Side-chain preferences of a nanobody designed against SoFic

The starting design is a 113-residue nanobody modelled against a largely helical surface of the bacterial adenosine monophosphate-protein transferase SoFic. All structures and outcomes here are predictions, with no affinity measurements behind them.

Target sequence: MLNGIEQISKETIVLIAKIRELIFEYKNLLRDNYKFYSQDLLNNLFKHPYTKIEFIERDLGISRITAAKYLNELAKGGLLKKQKLGTGNYYINERLMNLLTMKE

Starting nanobody: QVQLQESGGGLVQPGGSLRLSCAASGTIVSETPLGWYRQAPGKERELVASILISGDTIYAESVEGRFTISRDNVKNTLYLQMNSLKPEDTAMYYCRDYRSKSWGQGTQVTVSS

The predicted pose of the binder on its target:
């Protein structure tokens, strides 16, 4: 009979399902509200619960000015939370962060 | 066929409050992502708030802390509680069903002294 391994596996399956639901809802919100939507952008926003202008610039192959525009528009719309940490600005996917940091 | 009907708009002084309602038919408010948008004269329609199927809420920075989106599953109605209203909040307010891509007809909110 599986025990601790089975319980951890079930919790991971539930977490993955919740993240998939969130990605789907974000995809719809992004496509509906932002002309700059791309699958690469969506994937980047869910790769980690935070991002920076440099990450978007590097990963999407776009200019720093364009990357900043995208992230600031998403923050303005509430899909990301802009937060200054030390010398730089981070853009937090709070709903993904909350899923990943919950202990249930 | 999904139908959305907004109500509750009106004229209010700065600092005042209004509650907008969006009565839905042809869809169930707890089973679709919903949102409130607004459009001021000469401006593009902008997202104000969304409520996800999970119940999680998303707010534009300009309204966070002042507006609250919610839904009532019994009345099948979406709400927007708007507090601490500013002249900048003056706009036509629309509800949106993201799944069906339906819009309501809108309700006017005017914040003026």
């Amino acid at each position: 009979m599986l025990n601790g391994i089975e319980q951890i596996s079930k919790e991971t399956i539930v977490l993955i399902a919740k993240i998939r639901e969130l990605i789907f809802e974000y995809k719809n919100l992004l496509r509906d509200n932002y002309k700059f939507y791309s699958q690469d952008l969506l994937n980047n926003l869910f790769k980690h619960p935070y991002t920076k202008i440099e990450f978007i610039e590097r990963d999407l192959g776009i200019s720093r000015i364009t990357a900043a525009k995208y992230l600031n528009e998403l923050a303005k719309g509430g899909l990301l939370k802009k937060q200054k940490l030390g010398t730089g600005n981070y853009y937090i996917n709070e709903r993904l962060m909350n899923l990943l940091t919950m202990k249930e | 066929q999904v139908q959305l009907q907004e109500s509750g708009g009106g004229l209010v002084q700065p600092g005042g409050s209004l509650r907008l309602s969006c009565a839905a038919s042809g869809t169930i408010v707890s089973e679709t992502p919903l949102g409130w948008y607004r459009q001021a004269p000469g401006k593009e329609r902008e997202l104000v708030a969304s409520i996800l199927i999970s119940g999680d809420t998303i707010y534009a920075e300009s309204v966070e802390g002042r507006f609250t989106i919610s839904r009532d599953n019994v009345k099948n109605t979406l709400y927007l509680q708007m507090n601490s209203l500013k002249p900048e909040d003056t706009a036509m307010y629309y509800c949106r069903d993201y799944r069906s891509k339906s819009w309501g007809q809108g309700t006017q909110v005017t914040v003026s002294s």

Numbering is sequential along each chain, not by an antibody scheme, and residues belong to the nanobody unless marked as the target's. In CDR2, L52 rests on target E25, I58 lies against target G78 and R95, and I53 and T57 make backbone hydrogen bonds to target E25 and R95, respectively. P33 of CDR1 also meets target E25. In CDR3, R96 forms a salt bridge with target D32, and Y98 covers target L29 and D32. From the framework, Y37 and L47 contact target N33, and E61 contacts target A75 and K76. Each step mutates the reference, meaning the best design so far, and is judged against it.

1. The pair L52E and I53S is predicted to be strongly deleterious. Both original CDR2 residues engage target E25, whereas the variant cannot be placed reliably. A glutamate at 52 would plausibly repel that target carboxylate, although its effect is not separated from the serine's.

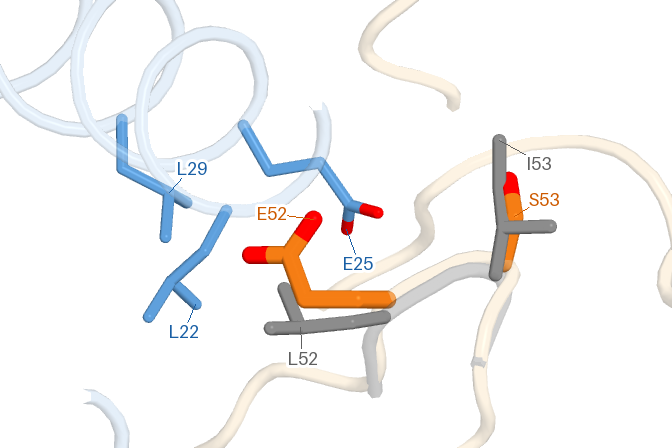
L52E and I53S laid onto the reference pose near target L22, E25 and L29, with old side chains gray, new ones orange and target residues blue. Only one of the repeated predictions is pictured each time, with dashes for its possible hydrogen bonds; the description keeps to bonds found in a majority of the models.

2. Together, P33G and R99K come out ahead in the prediction. Glycine gives up most of the proline's contact with target E25, and position 99 has no lasting partner before or after. I58 gains contact with target Y26, while L47 loses target N33 and Y98 loses target D32. Removing the rigid proline may let CDR2 settle differently, but neither mutation can be credited alone. Both enter the reference.

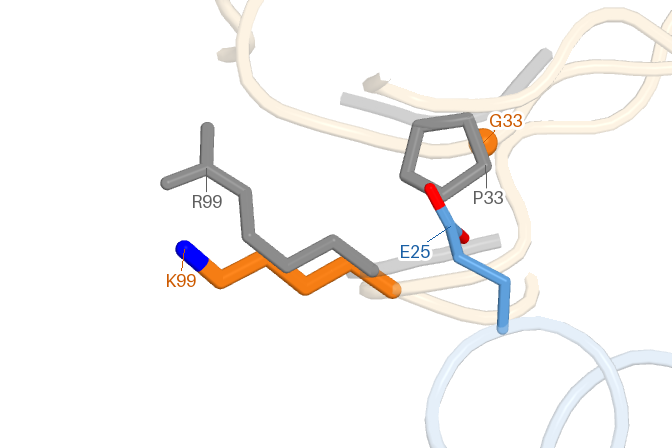
P33G and R99K, shown with target E25.

3. L52Q is heavily disfavored by the calculation. With the leucine that lay against target E25 replaced, no dependable binding mode emerges. Glutamine is uncharged and similar in size, which suggests that added polarity is enough to disturb this site.

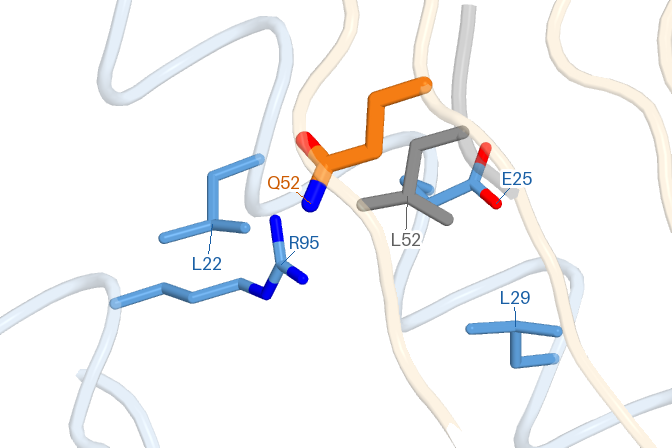
L52Q among target L22, E25, L29 and R95.

4. Combining L52F with Y98W is predicted to be deleterious. Phenylalanine reaches beyond target E25 to target L22, Y26 and L29, and tryptophan keeps the tyrosine's contact with target L29. The wider contact does not explain the decline, and either larger side chain could be responsible.

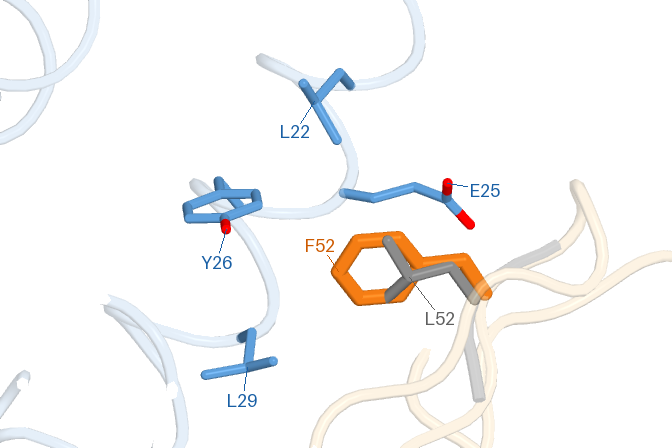
L52F beside target L22, E25, Y26 and L29.

5. D56L with T57L comes out behind the reference. D56 lies against target R95, which L56 only grazes, while the backbone hydrogen bond at 57 survives. I58 loses target Y26 and R95, and E61 loses target A75. These losses, with the removal of an acid beside an arginine, may outweigh a new hydrogen bond from S54 to target E25 and a salt bridge from K101 to target D32.

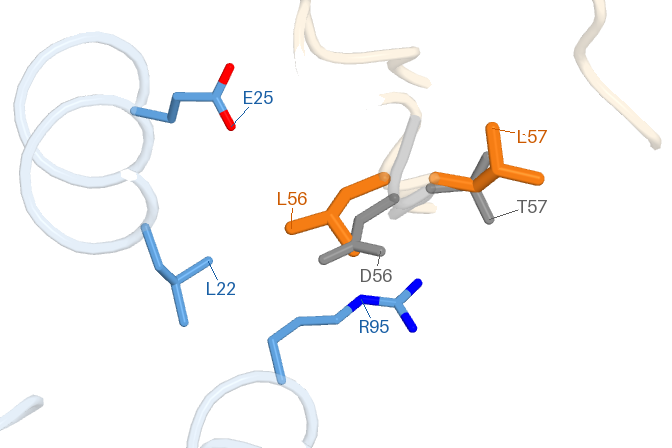
D56L and T57L near target L22, E25 and R95.

6. The calculation disfavors T57I paired with R96Q. Position 57 again keeps its backbone bond to target R95, but the neutral glutamine loses the salt bridge to target D32, and E61 slips off target A75. K101 takes up a bridge to target D32, so the lysine may be an incomplete substitute for the arginine, though T57I could also contribute.

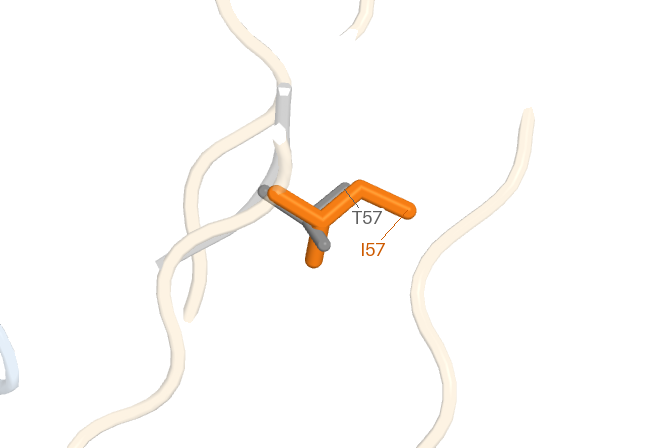
T57I, with no target residue near enough to draw.

7. I53V is predicted to be neutral and is not carried forward. Valine preserves both the packing and the backbone hydrogen bond with target E25. The extra carbon of isoleucine therefore appears dispensable.

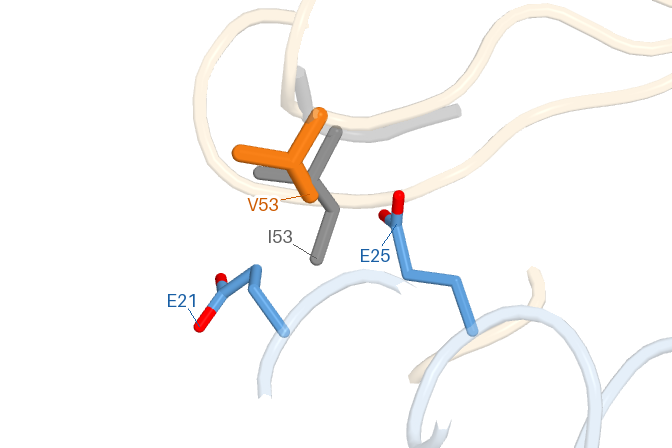
I53V alongside target E21 and E25.

8. L52K falls far behind in the prediction. Lysine might be expected to pair with target E25, where the leucine sits, yet the variant finds no convincing placement. Since glutamine fares similarly, the site probably calls for nonpolar surface more than for a complementary charge.

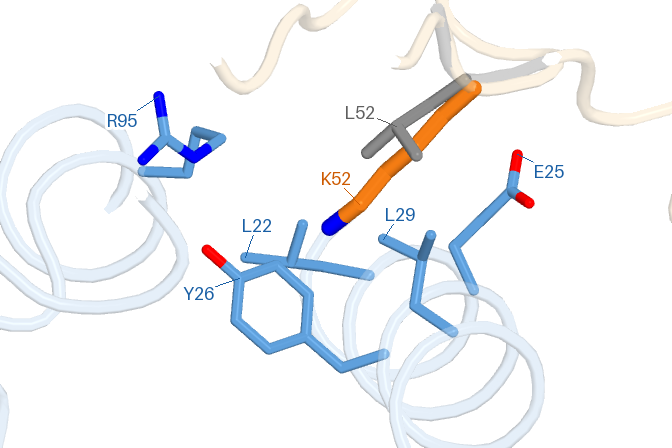
L52K laid onto the reference pose, with target L22, E25, Y26, L29 and R95.

9. The mutation I58A is strongly disfavored by the calculation. Isoleucine spans target Y26, G78 and R95, whereas alanine only brushes the last two. L47 regains target N33, but this apparently cannot replace the hydrophobic bulk removed from CDR2.

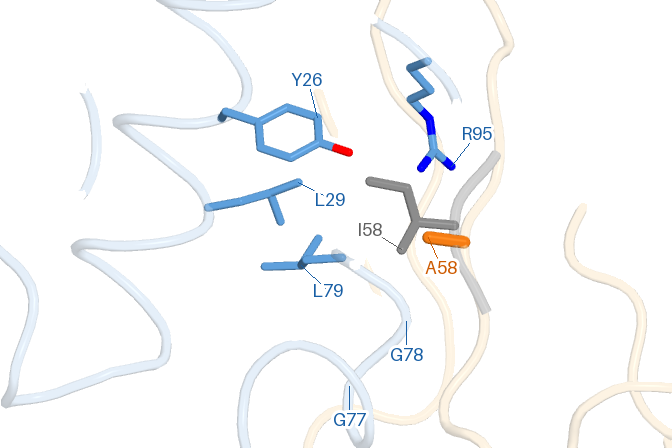
I58A facing target Y26, L29, G77, G78, L79 and R95.

10. S54H and I58V together are predicted to be highly deleterious. Position 54 remains peripheral, with serine skimming target E25 and histidine skimming target E21 and E25. Valine holds target G78 and R95 but loses target Y26. That loss echoes I58A and points to the shorter side chain, without excluding a cost from histidine.

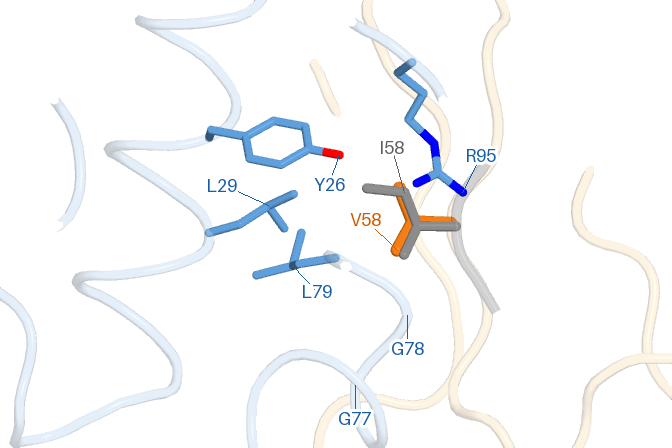
I58V with target Y26, L29, G77, G78, L79 and R95.

11. S54L comes out about level with the reference, which is retained. Leucine trades the serine's glancing contact with target E25 for packing against target E21. Additional nonpolar contact at this edge of CDR2 seems to be worth little.

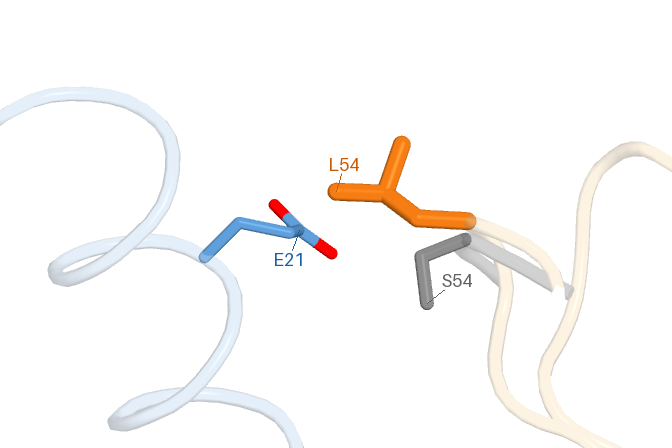
S54L next to target E21.

12. L52Y with D56T is neutral in the prediction, and neither mutation is kept. The nanobody nevertheless adopts a different pose. Position 52 leaves target E25 for target L29, N33, Y34 and L79, hydrogen bonding to target Y34 and the backbone of target G77. Position 56 moves from target R95 to target L29. The tie thus says little about how tyrosine would fit the original arrangement.

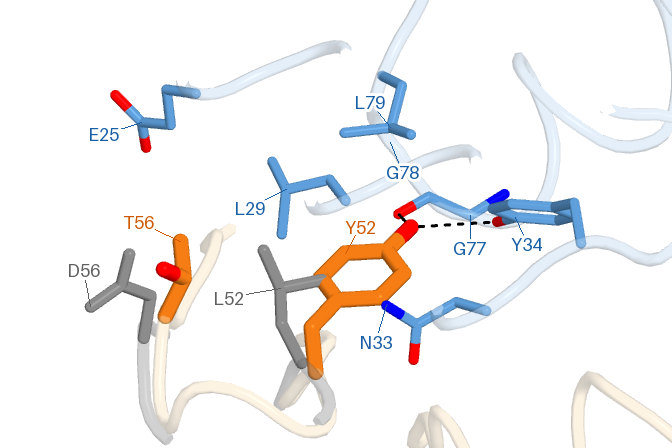
L52Y and D56T, with the old binder laid onto the new pose, among target E25, L29, N33, Y34, G77, G78 and L79.

13. R96G is predicted to be severely deleterious. Glycine removes the CDR3 side chain that bridges to target D32, and no reliable complex is obtained. Lost charge pairing is a likely cause, but the milder result with Q96 in step 6 suggests that lost bulk or added backbone flexibility also matters.

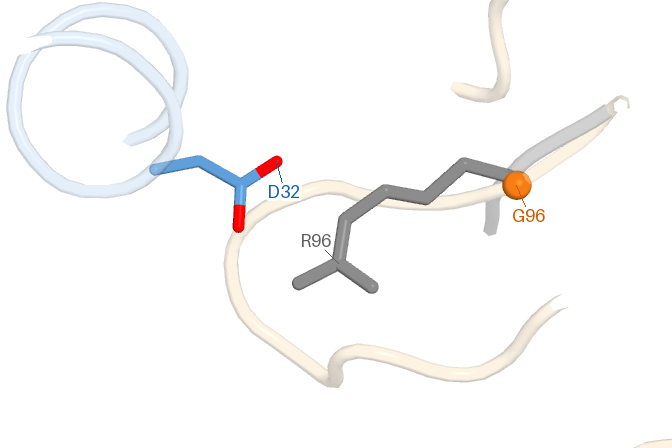
R96G laid onto the reference pose beside target D32.

14. Y98H is favored by the calculation and joins the reference. Tyrosine presses against target L29, while the smaller histidine makes only light contact with target N28 and L29. K101 gains a salt bridge to target D32, and R96 keeps its own. The smaller ring may allow both basic residues to reach that acid, although step 5 shows that the added bridge does not guarantee improvement.

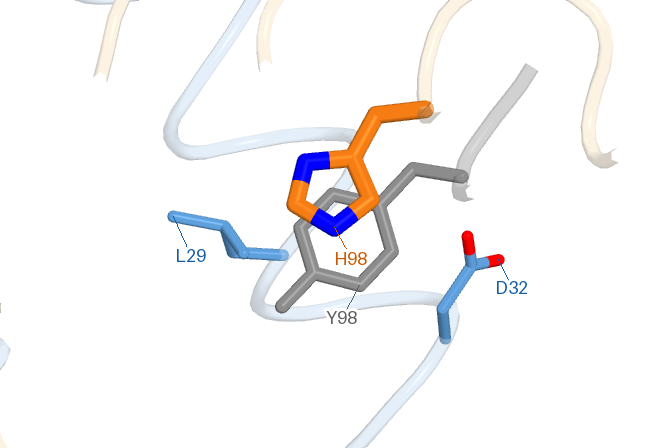
Y98H near target L29 and D32.

15. K101F comes out far behind the updated reference. Phenylalanine lies against target N28 and D32 but cannot reproduce the lysine's salt bridge to the latter. The mutation also removes a positive charge close to target R31, so the bridge appears to be worth more than that repulsion costs.

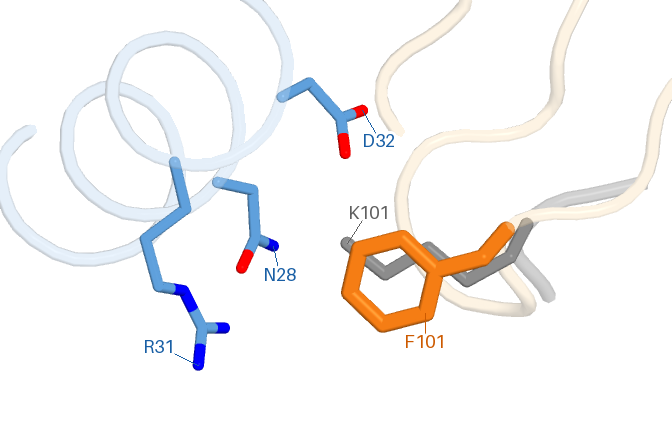
K101F with target N28, R31 and D32.

16. The calculation strongly disfavors S54D combined with I58Y. In the reference, S54 grazes target E21 and E25 and I58 fits against target Y26, G78 and R95; the variant has no trustworthy pose. Aspartate could be repelled by the two glutamates, tyrosine could be too large, or both.

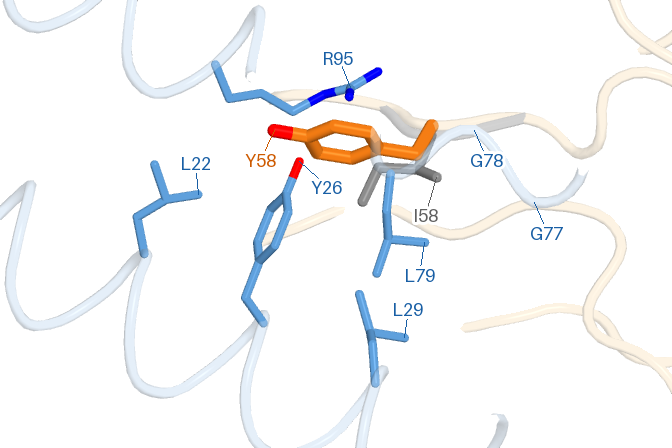
I58Y laid onto the reference pose, with target L22, Y26, L29, G77, G78, L79 and R95.

17. R96H plus K101Y is predicted to be strongly deleterious. Both salt-bridge partners of target D32 are replaced, and the binding mode becomes uncertain. Tyrosine is uncharged and histidine mostly so at neutral pH, consistent with a need for positive charge in this part of CDR3.

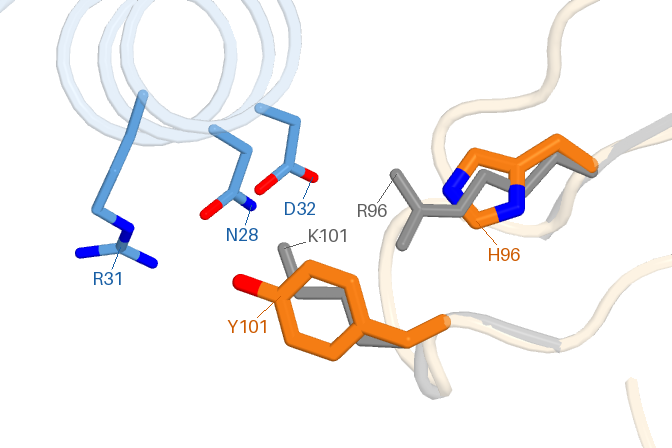
R96H and K101Y laid onto the reference pose near target N28, R31 and D32.

18. G33R trails the reference by a wide margin in the prediction. Glycine scarcely meets target E25, and arginine manages only marginal contact with target E25 and N28. H98 gains a hydrogen bond to target D32, but I53 loses its packing against target E21 and E25, and D56 loses target R95. The long CDR1 side chain may be displacing CDR2.

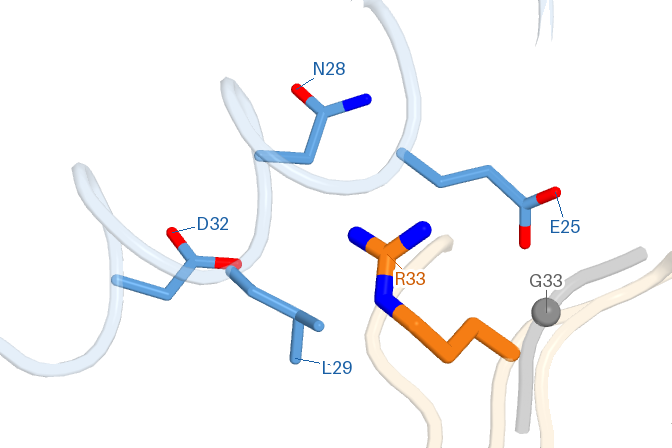
G33R among target E25, N28, L29 and D32.

19. The double mutation D56Y and T57Y is disfavored by the calculation. Y56 extends the aspartate's contact with target R95 to target N98 and L99, and Y57 retains the backbone bond. S54 gains hydrogen bonds to target E25, while I58 exchanges target R95 for target L79. As in step 5, losing the acid or shifting I58 may be costly, but the contacts do not settle the cause.

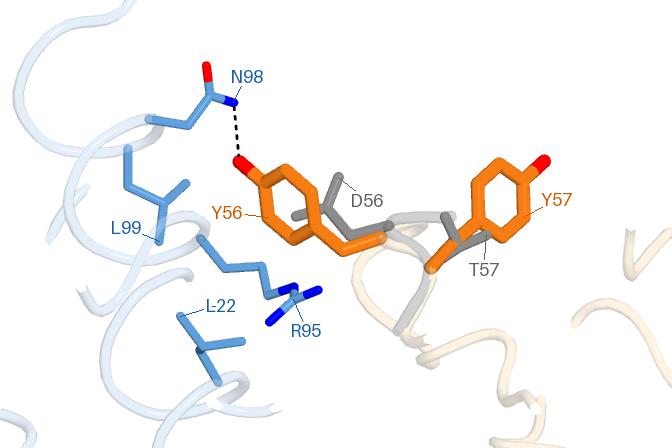
D56Y and T57Y beside target L22, R95, N98 and L99.

The best design overall carries P33G, R99K and Y98H. It comes out far ahead of the starting nanobody in the prediction, and its interface is modelled with moderate confidence.

Final nanobody: QVQLQESGGGLVQPGGSLRLSCAASGTIVSETGLGWYRQAPGKERELVASILISGDTIYAESVEGRFTISRDNVKNTLYLQMNSLKPEDTAMYYCRDHKSKSWGQGTQVTVSS

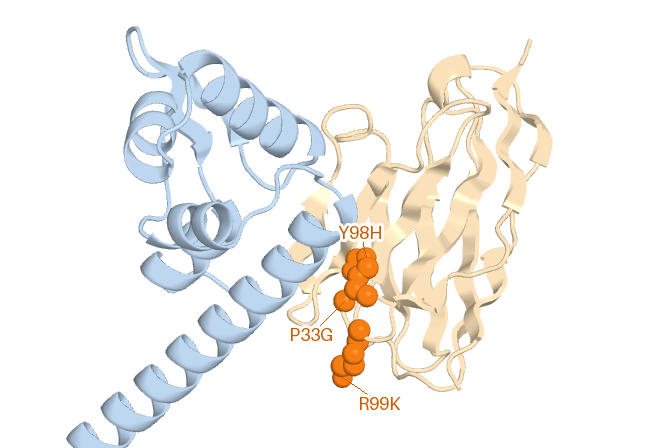
The whole final complex, with the target pale blue, the nanobody pale orange and the side chains that differ from the start as orange spheres.

The predictions favor a binder that combines hydrophobic packing in CDR2 with positive charge in CDR3. In this pose, they prefer leucine at 52 against target E25 and isoleucine at 58 across target Y26, G78 and R95, with R96 and K101 both bridging to target D32. Histidine is preferred to tyrosine at 98. Glycine is much preferred to arginine at 33, though its advantage over proline is seen only together with R99K.

Backbone hydrogen bonds at 53 and 57 support this core, and aspartate at 56 appears worth keeping beside target R95, although it is never mutated alone. Valine at 53 and leucine at 54 are tolerated without gain. The final model also places framework Y37, E44 and E61 against target N33, K35 and K76, respectively, but their importance is untested.

The calculations argue against flexible polar or charged side chains at 52, shortening the side chain at 58, and removing either basic partner of target D32. They also give no reason to add bulk merely to enlarge the contact area, since the variants that reach more of the target this way do no better than their reference.